Antibody variants against a phage gp6-like head-tail connector protein

The antibody Fv studied here covers a mostly helical surface of the phage gp6-like head-tail connector protein, along with a few adjoining loop residues. The patch mixes aromatic and aliphatic side chains with charges of both signs.

Target sequence: MLEIVKNRCGIAESVTVYDGDIDLYIKDCLADMAASGVPERLVTNSDDYEGVVTAVSLYVKAYLGNDRTDTEKYLQLYRKKVFRLSLEEGGS

Starting binder: VH: QVQLVQSGAEVKKPGASVKVSCKASGYTSTEYFMHWVRQAPGQGLEWMGRIALDSSATKYAPRLQDRVTMTRDTSTSTVYMELSSLRSEDTAVYYCARQDVGFGFYWGQGTTVTVSS VL: DVVMTQSPLSLPVTLGQPASISCKSSQSYSPPVWQSYINWFQQRPGQSPRRLIYEASKRDSGVPDRFSGSGSGTDFTLKISRVEAEDVGVYYCMQSRQYPWTFGQGTRLEIK

Structure prediction before any mutation:
């Protein structure tokens, strides 16, 4: 997950200064998805689902960025993606 | 513009069931949740649960989960809420409320259900 | 369940004066951006509820700019800059962060 998200954020693999923050944001994001009603199978197997990877990447972009306008844009896209993921039937 | 039309008022005896319908019109997308919220006379709002129209995936309030069932008919854009083992405290106005991906949130007109012995 | 506590429960206001309603949640949402799960609804006498504010501070479509929402952490506020006769009704805060969704008790706004 970490390396996929770094690539989506335009961060080279050799740049490790953000890795700790990105890992924290990934964990917070997956917990938010679970609480929001995204099916557990998608959250626990997050690397396997492009929709989940996309949502996590939007969340991380929102918090790594320095521009408040971009932050609100990415969070809005994130919430729409989470909404759509939550529409999927759970496998429980 | 989305419009939600609910079925008419109901009078029930304790122990019976009630099934309320909510039909969406004026919108073509099926990417939405239908929520159900009830309001006892003179009381506040209580969330009962929701159903995803496309997948029929449901979440129910834990307090009601043993008695509430939500279903849908995608061909008619209609959602149903059934509450079983009715009690006098289930007397309320029952609202459907539609949550769209585009941040829209719309309410039906309400259905009065009266449970009296 | 997340408990949403409103104050005051009854709010008599002189026409044209400001009004303020407090809503406190029993849980703080982390990270702080998740204040965006706070909603405010208006229910006029004899009518269905109507959403006024979503994401703690964003006005829904068609809502007058005299309504504003604010807050963070556990403390949220709805403000009406100048109360009009049509603002009479009951106001509810609600959290949509986690199921079950929960409403505050309601605040009855009346013209005195």
């Amino acid at each position: 997950m970490l390396e996929i998200v770094k690539n989506r954020c335009g961060i080279a693999e050799s740049v490790t200064v953000y890795d700790g923050d990105i890992d924290l944001y990934i964990k917070d994001c997956l917990a938010d998805m679970a609480a929001s009603g995204v099916p557990e199978r998608l959250v626990t197997n997050s690397d396997d689902y492009e929709g989940v990877v996309t949502a996590v990447s939007l969340y991380v972009k929102a918090y790594l960025g320095n521009d408040r306008t971009d932050t609100e844009k990415y969070l809005q896209l994130y919430r729409k993606k989470v909404f759509r993921l939550s529409l999927e039937e759970g496998g429980s | 513009q989305v419009q939600l039309v609910q079925s008419g008022a109901e009078v029930k005896k304790p122990g019976a069931s009630v099934k309320v319908s909510c039909k969406a019109s004026g919108y073509t997308s099926t990417e939405y949740f239908m929520h159900w919220v009830r309001q006892a006379p003179g009381q506040g709002l209580e969330w009962m649960g929701r159903i995803a129209l496309d997948s029929s995936a449901t979440k129910y309030a834990p307090r009601l989960q043993d008695r509430v069932t939500m279903t849908r008919d995608t061909s008619t854009s209609t959602v149903y809420m059934e509450l079983s083992s009715l009690r006098s405290e289930d007397t309320a106005v029952y609202y459907c409320a539609r949550q769209d991906v585009g941040f829209g949130f719309y309410w039906g007109q309400g259905t009065t259900v009266t449970v009296s012995s | 369940d997340v408990v949403m506590t409103q104050s005051p429960l009854s709010l008599p206001v002189t026409l044209g004066q400001p009004a303020s309603i407090s809503c406190k949640s029993s849980q703080s949402y982390s990270p702080p951006v998740w204040q965006s799960y706070i909603n405010w609804f208006q229910q006029r006498p004899g009518q269905s509820p109507r959403r006024l504010i979503y994401e703690a501070s964003k006005r829904d479509s068609g809502v007058p700019d005299r309504f504003s929402g604010s807050g963070s952490g556990t403390d949220f506020t709805l403000k009406i800059s100048r109360v009009e006769a049509e603002d009479v009704g009951v106001y509810y805060c609600m959290q949509s962060r986690q199921y079950p969704w929960t409403f505050g008790q309601g605040t009855r706004l009346e013209i005195k």

Binder residues are marked HC (heavy chain) or LC (light chain) and numbered sequentially along each chain; all others belong to the target. Every structure and outcome is computed, and none is confirmed by experiment. Each trial makes one substitution in the template, the best design so far, and is ranked against it.

Trial 1. HC F33 rests against target F83, S86 and L87. Would you expect HC F33W to help this binder engage the target?

Result: No, it is predicted to hinder engagement. The variant has no reliable placement, so its contacts are unknown. Tryptophan may be too large for this spot.

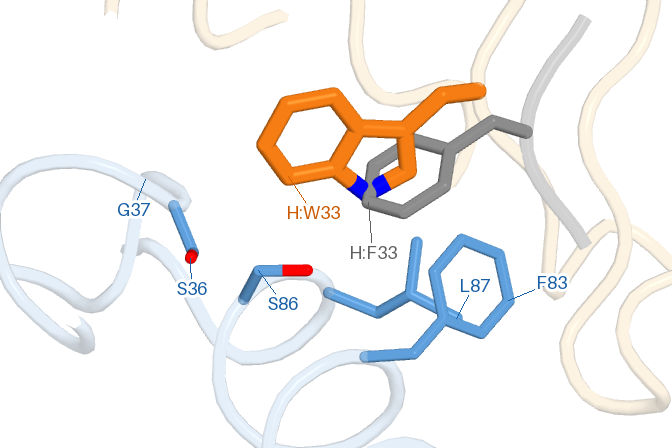
HC F33W beside target F83, S86 and L87, with the old side chain gray, the new one orange and target residues blue. The close-ups each come from a single predicted structure, whose polar contacts are dashed; some don't hold up in repeat predictions, and the text doesn't count them.

Trial 2. HC S55 hydrogen-bonds to the backbone of target L87 and lies against E89. Does predicted binding survive HC S55G intact?

Result: No, it is predicted to weaken, and the binder's position becomes uncertain. Glycine has no hydroxyl, so losing the hydrogen bond is a likely cause.

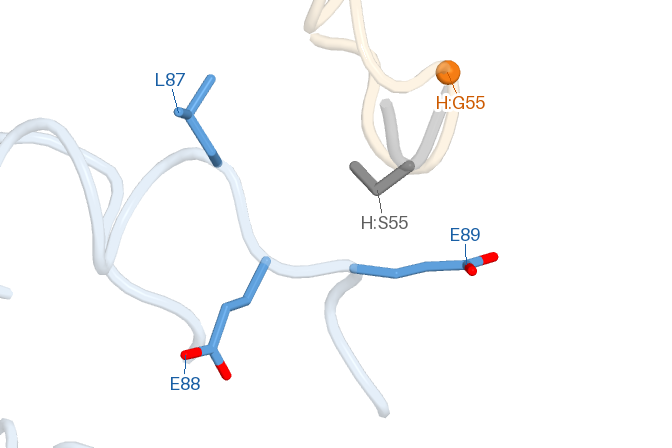
HC S55G near target L87, E88 and E89, with the variant overlaid on the template's pose.

Trial 3. HC E31 forms a salt bridge with target R84. Which direction does the predicted affinity move with HC E31S?

Result: Downward, in the prediction. No dependable complex emerges, but a short, neutral serine presumably cannot replace the charge pairing.

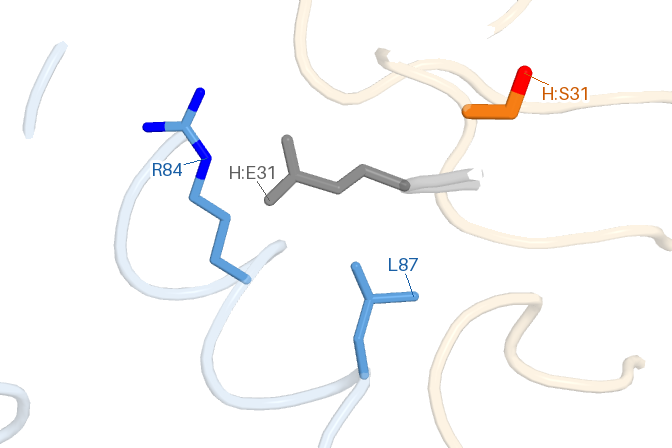
HC E31S near target R84 and L87, with the variant overlaid on the template's pose.

Trial 4. HC F103 leans on target Q76 and K80. Would you expect HC F103E to help the binder engage?

Result: Yes, it is predicted to help, and this variant becomes the template. The glutamate makes no consistent target contact, so contacts alone do not explain the gain. An acid may suit these polar, positively charged surroundings better than a hydrophobic ring.

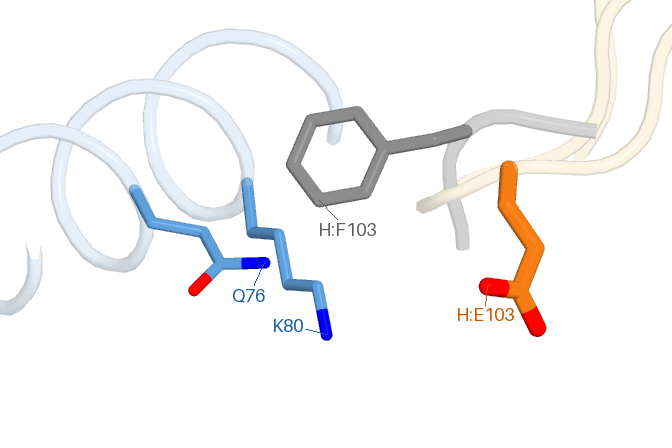
HC F103E with target Q76 and K80.

Trial 5. HC V101 sits against target F83 and R84. Does modelled binding survive HC V101Q intact?

Result: No, it is predicted to weaken greatly, and the binder cannot be placed with confidence. A compact hydrophobic side chain probably fits the ring of target F83 better than a longer, polar one.

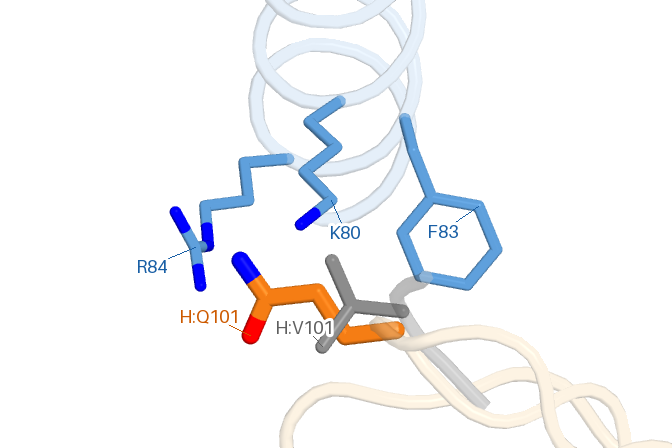
HC V101Q near target K80, F83 and R84, with the variant overlaid on the template's pose.

Trial 6. HC Q99 also touches target F83. Which direction does the computed affinity move with HC Q99W?

Result: Steeply downward, in the prediction, with no trustworthy bound arrangement. Aromatic rings often pair well, but there may be no room for tryptophan here.

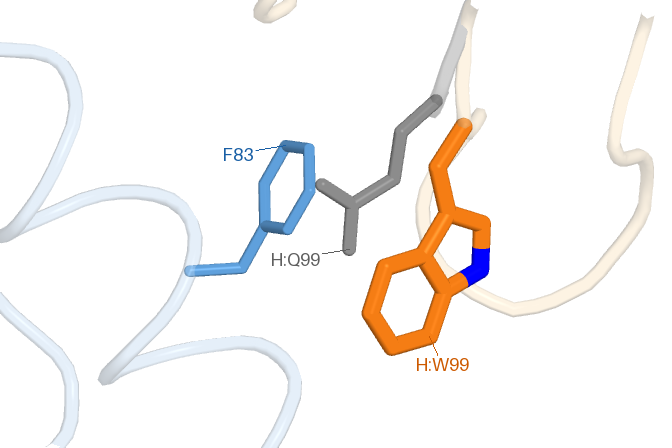
HC Q99W near target F83, with the variant overlaid on the template's pose.

Trial 7. HC G102 only grazes target K80. Would you expect HC G102Y to help engagement?

Result: No, it is predicted to hinder engagement severely. The model does not settle on a complex. A bulky ring may crowd the interface or distort this loop, CDR-H3.

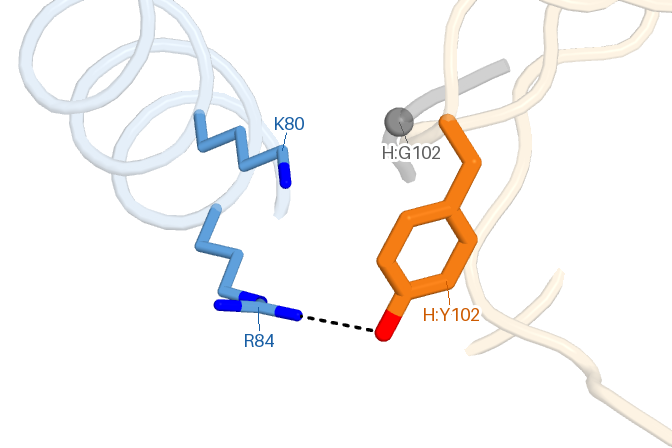
HC G102Y with target K80 and R84.

Trial 8. HC F33 still covers target F83, S86 and L87. Does predicted binding survive HC F33L intact?

Result: No, it is expected to weaken sharply, and the new contacts cannot be read reliably. Since leucine and tryptophan both rank below phenylalanine, the site seems to need a particular size and shape as well as hydrophobicity.

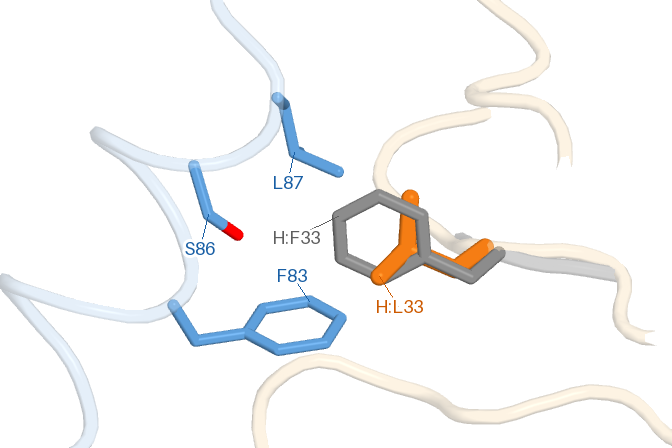
HC F33L with target F83, S86 and L87.

Trial 9. LC Q98 lies against target A35. Which direction does the modelled affinity move with LC Q98Y?

Result: Nowhere; predicted affinity stays about level, and the template is kept. Tyrosine touches target A35 too, suggesting that either side chain can supply this contact.

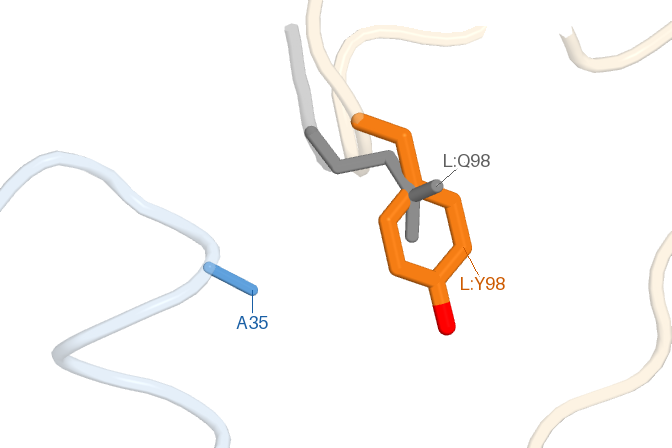
LC Q98Y with target A35.

Trial 10. LC K58 sits close to another positive charge, target R79. Would you expect LC K58N to help the binder engage?

Result: No, it is predicted to hinder engagement. Asparagine removes the apparent repulsion and makes no lasting target contact. The contacts do not explain the loss.

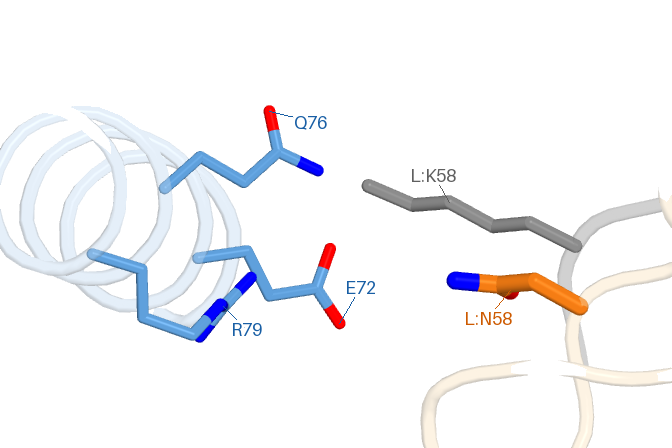
LC K58N with target E72, Q76 and R79.

Trial 11. HC Q99 meets target F83. Does computed binding survive HC Q99N intact?

Result: No, it is predicted to weaken greatly, leaving the binder's placement in doubt. Asparagine keeps the amide but is one carbon shorter, and may not reach target F83 well.

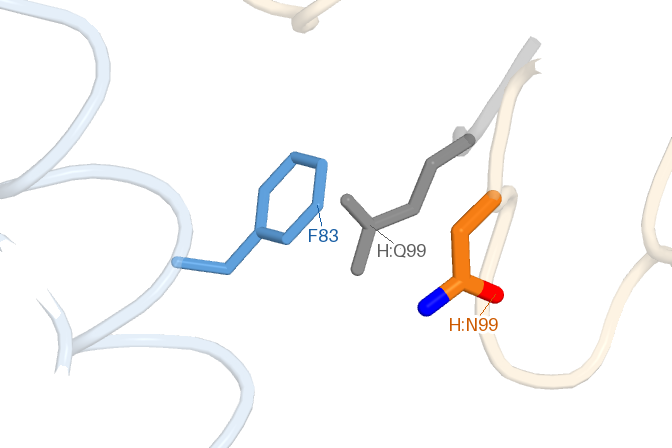
HC Q99N near target F83, with the variant overlaid on the template's pose.

Trial 12. In the current template, LC V33 rests on target Y59. Which direction does the predicted affinity move with LC V33N?

Result: Far downward, in the prediction, and no convincing complex forms. A polar amide is probably a poor replacement for valine's hydrophobic surface beside an aromatic ring.

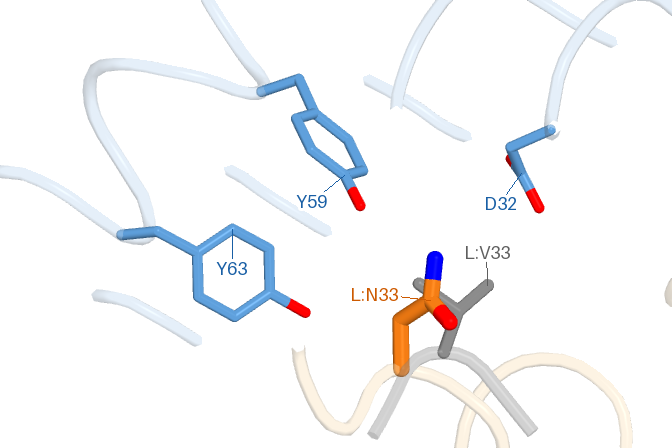
LC V33N with target D32, Y59 and Y63.

Trial 13. HC G102 makes only glancing contact with target K80. Would you expect HC G102D to help engagement?

Result: Yes, it is predicted to help, and it joins HC F103E in the template. The aspartate forms a salt bridge with target K80, while HC E31 gains packing against target R84 and L87. Given the tyrosine result, the benefit likely comes from a small side chain of complementary charge.

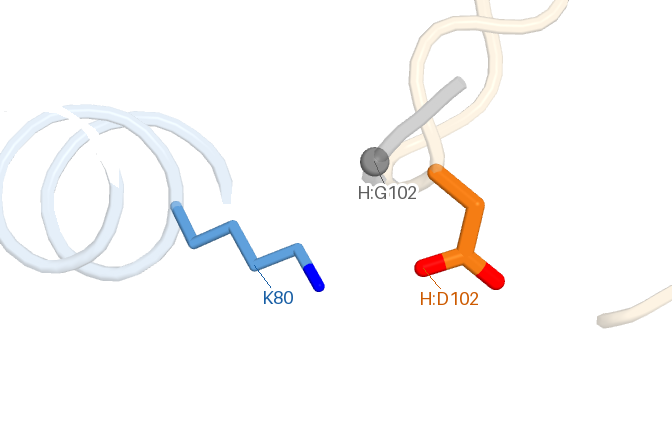
HC G102D with target K80.

Trial 14. LC R97 presses against target D32 and forms a salt bridge with it. Does modelled binding survive LC R97M intact?

Result: No, it is predicted to weaken sharply, with no reliable docking arrangement. Methionine is long but neutral, which suggests that the charge matters here.

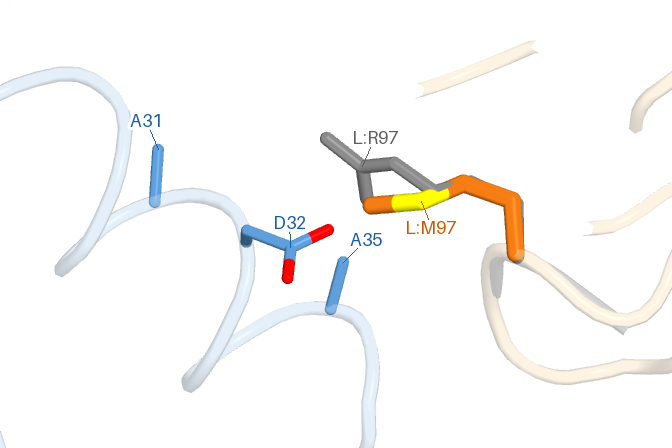
LC R97M near target A31, D32 and A35, with the variant overlaid on the template's pose.

Trial 15. HC S55 still hydrogen-bonds to the backbone of target L87 and touches E89. Which direction does the computed affinity move with HC S55N?

Result: Downward, in the prediction. Asparagine keeps neither contact, and elsewhere LC E55 comes near the like charge of target E72. Together with the glycine result, this suggests that serine's small hydroxyl is well suited to reaching the backbone.

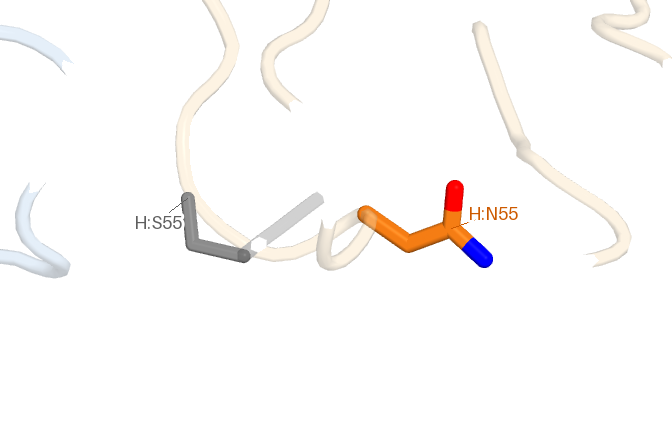
HC S55N, with the template overlaid on the variant's pose and no target residue near enough to draw.

Trial 16. HC Q99 still contacts target F83, in a template that now carries HC G102D. Would you expect HC Q99N to help in this setting?

Result: No, it is again predicted to hinder engagement, though by less than before. Asparagine only brushes target F83, supporting the idea that it is too short.

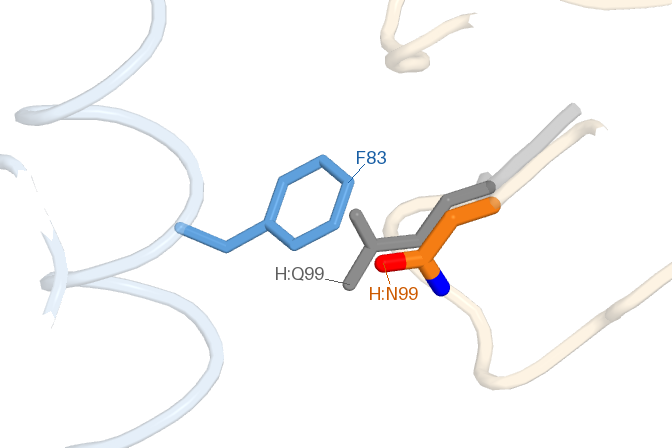
HC Q99N with target F83.

Trial 17. HC D54 has no consistent contact with the target. Does predicted binding survive HC D54S intact?

Result: Yes, and it is predicted to improve, so this variant becomes the template. Serine makes only faint contact with target L87, too little to explain the gain. Removing a negative charge from the loop that faces target E89 may contribute.

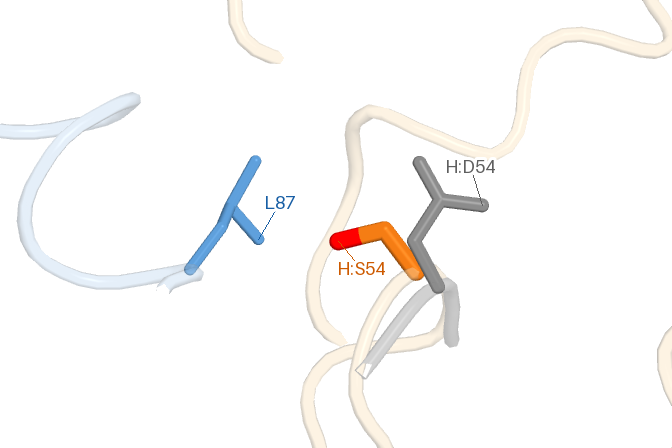
HC D54S with target L87.

The best design overall carries HC D54S, HC G102D and HC F103E. It ranks far above the start in predicted binding, and its interface is modelled with moderate confidence.

Final binder: VH: QVQLVQSGAEVKKPGASVKVSCKASGYTSTEYFMHWVRQAPGQGLEWMGRIALSSSATKYAPRLQDRVTMTRDTSTSTVYMELSSLRSEDTAVYYCARQDVDEGFYWGQGTTVTVSS VL: DVVMTQSPLSLPVTLGQPASISCKSSQSYSPPVWQSYINWFQQRPGQSPRRLIYEASKRDSGVPDRFSGSGSGTDFTLKISRVEAEDVGVYYCMQSRQYPWTFGQGTRLEIK

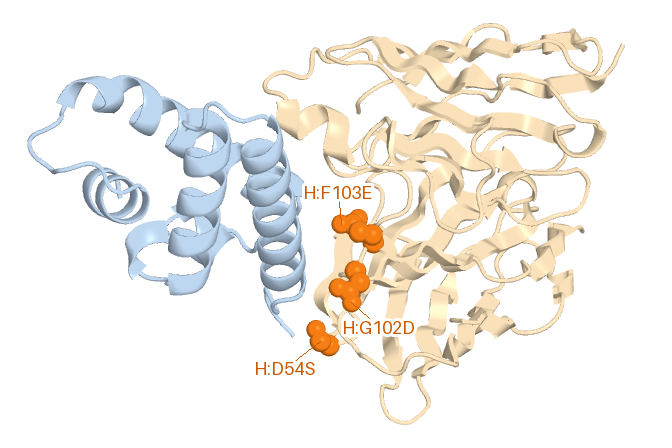
The whole final complex, with the target pale blue, the binder pale orange and side chains that differ from the start as orange spheres.

The predictions favor a closely fitted cluster around target F83 and L87: phenylalanine at HC 33, compact hydrophobic valine at HC 101 and the full reach of glutamine at HC 99. Beside it, they favor serine at HC 55 for the hydrogen bond to the target backbone. On the light chain they prefer valine at LC 33, which lies against target Y59 and L75 in the final model. LC S36 and LC E55 engage target R79, and LC Y37 hydrogen-bonds to target D32, but no trial tests them.

For charge, the predictions favor an acid at HC 31 opposite target R84 and arginine at LC 97 opposite target D32. They also favor acids at HC 102 and HC 103 near target K80, although neither is among the final model's clear contacts. Neutral serine is preferred to aspartate at HC 54, and lysine to asparagine at LC 58 despite its positive neighbor. They argue against oversized rings at HC 33, HC 99 and HC 102, smaller side chains at HC 33 and HC 99, polar replacements for the two valines, and removing the charge from HC E31 or LC R97.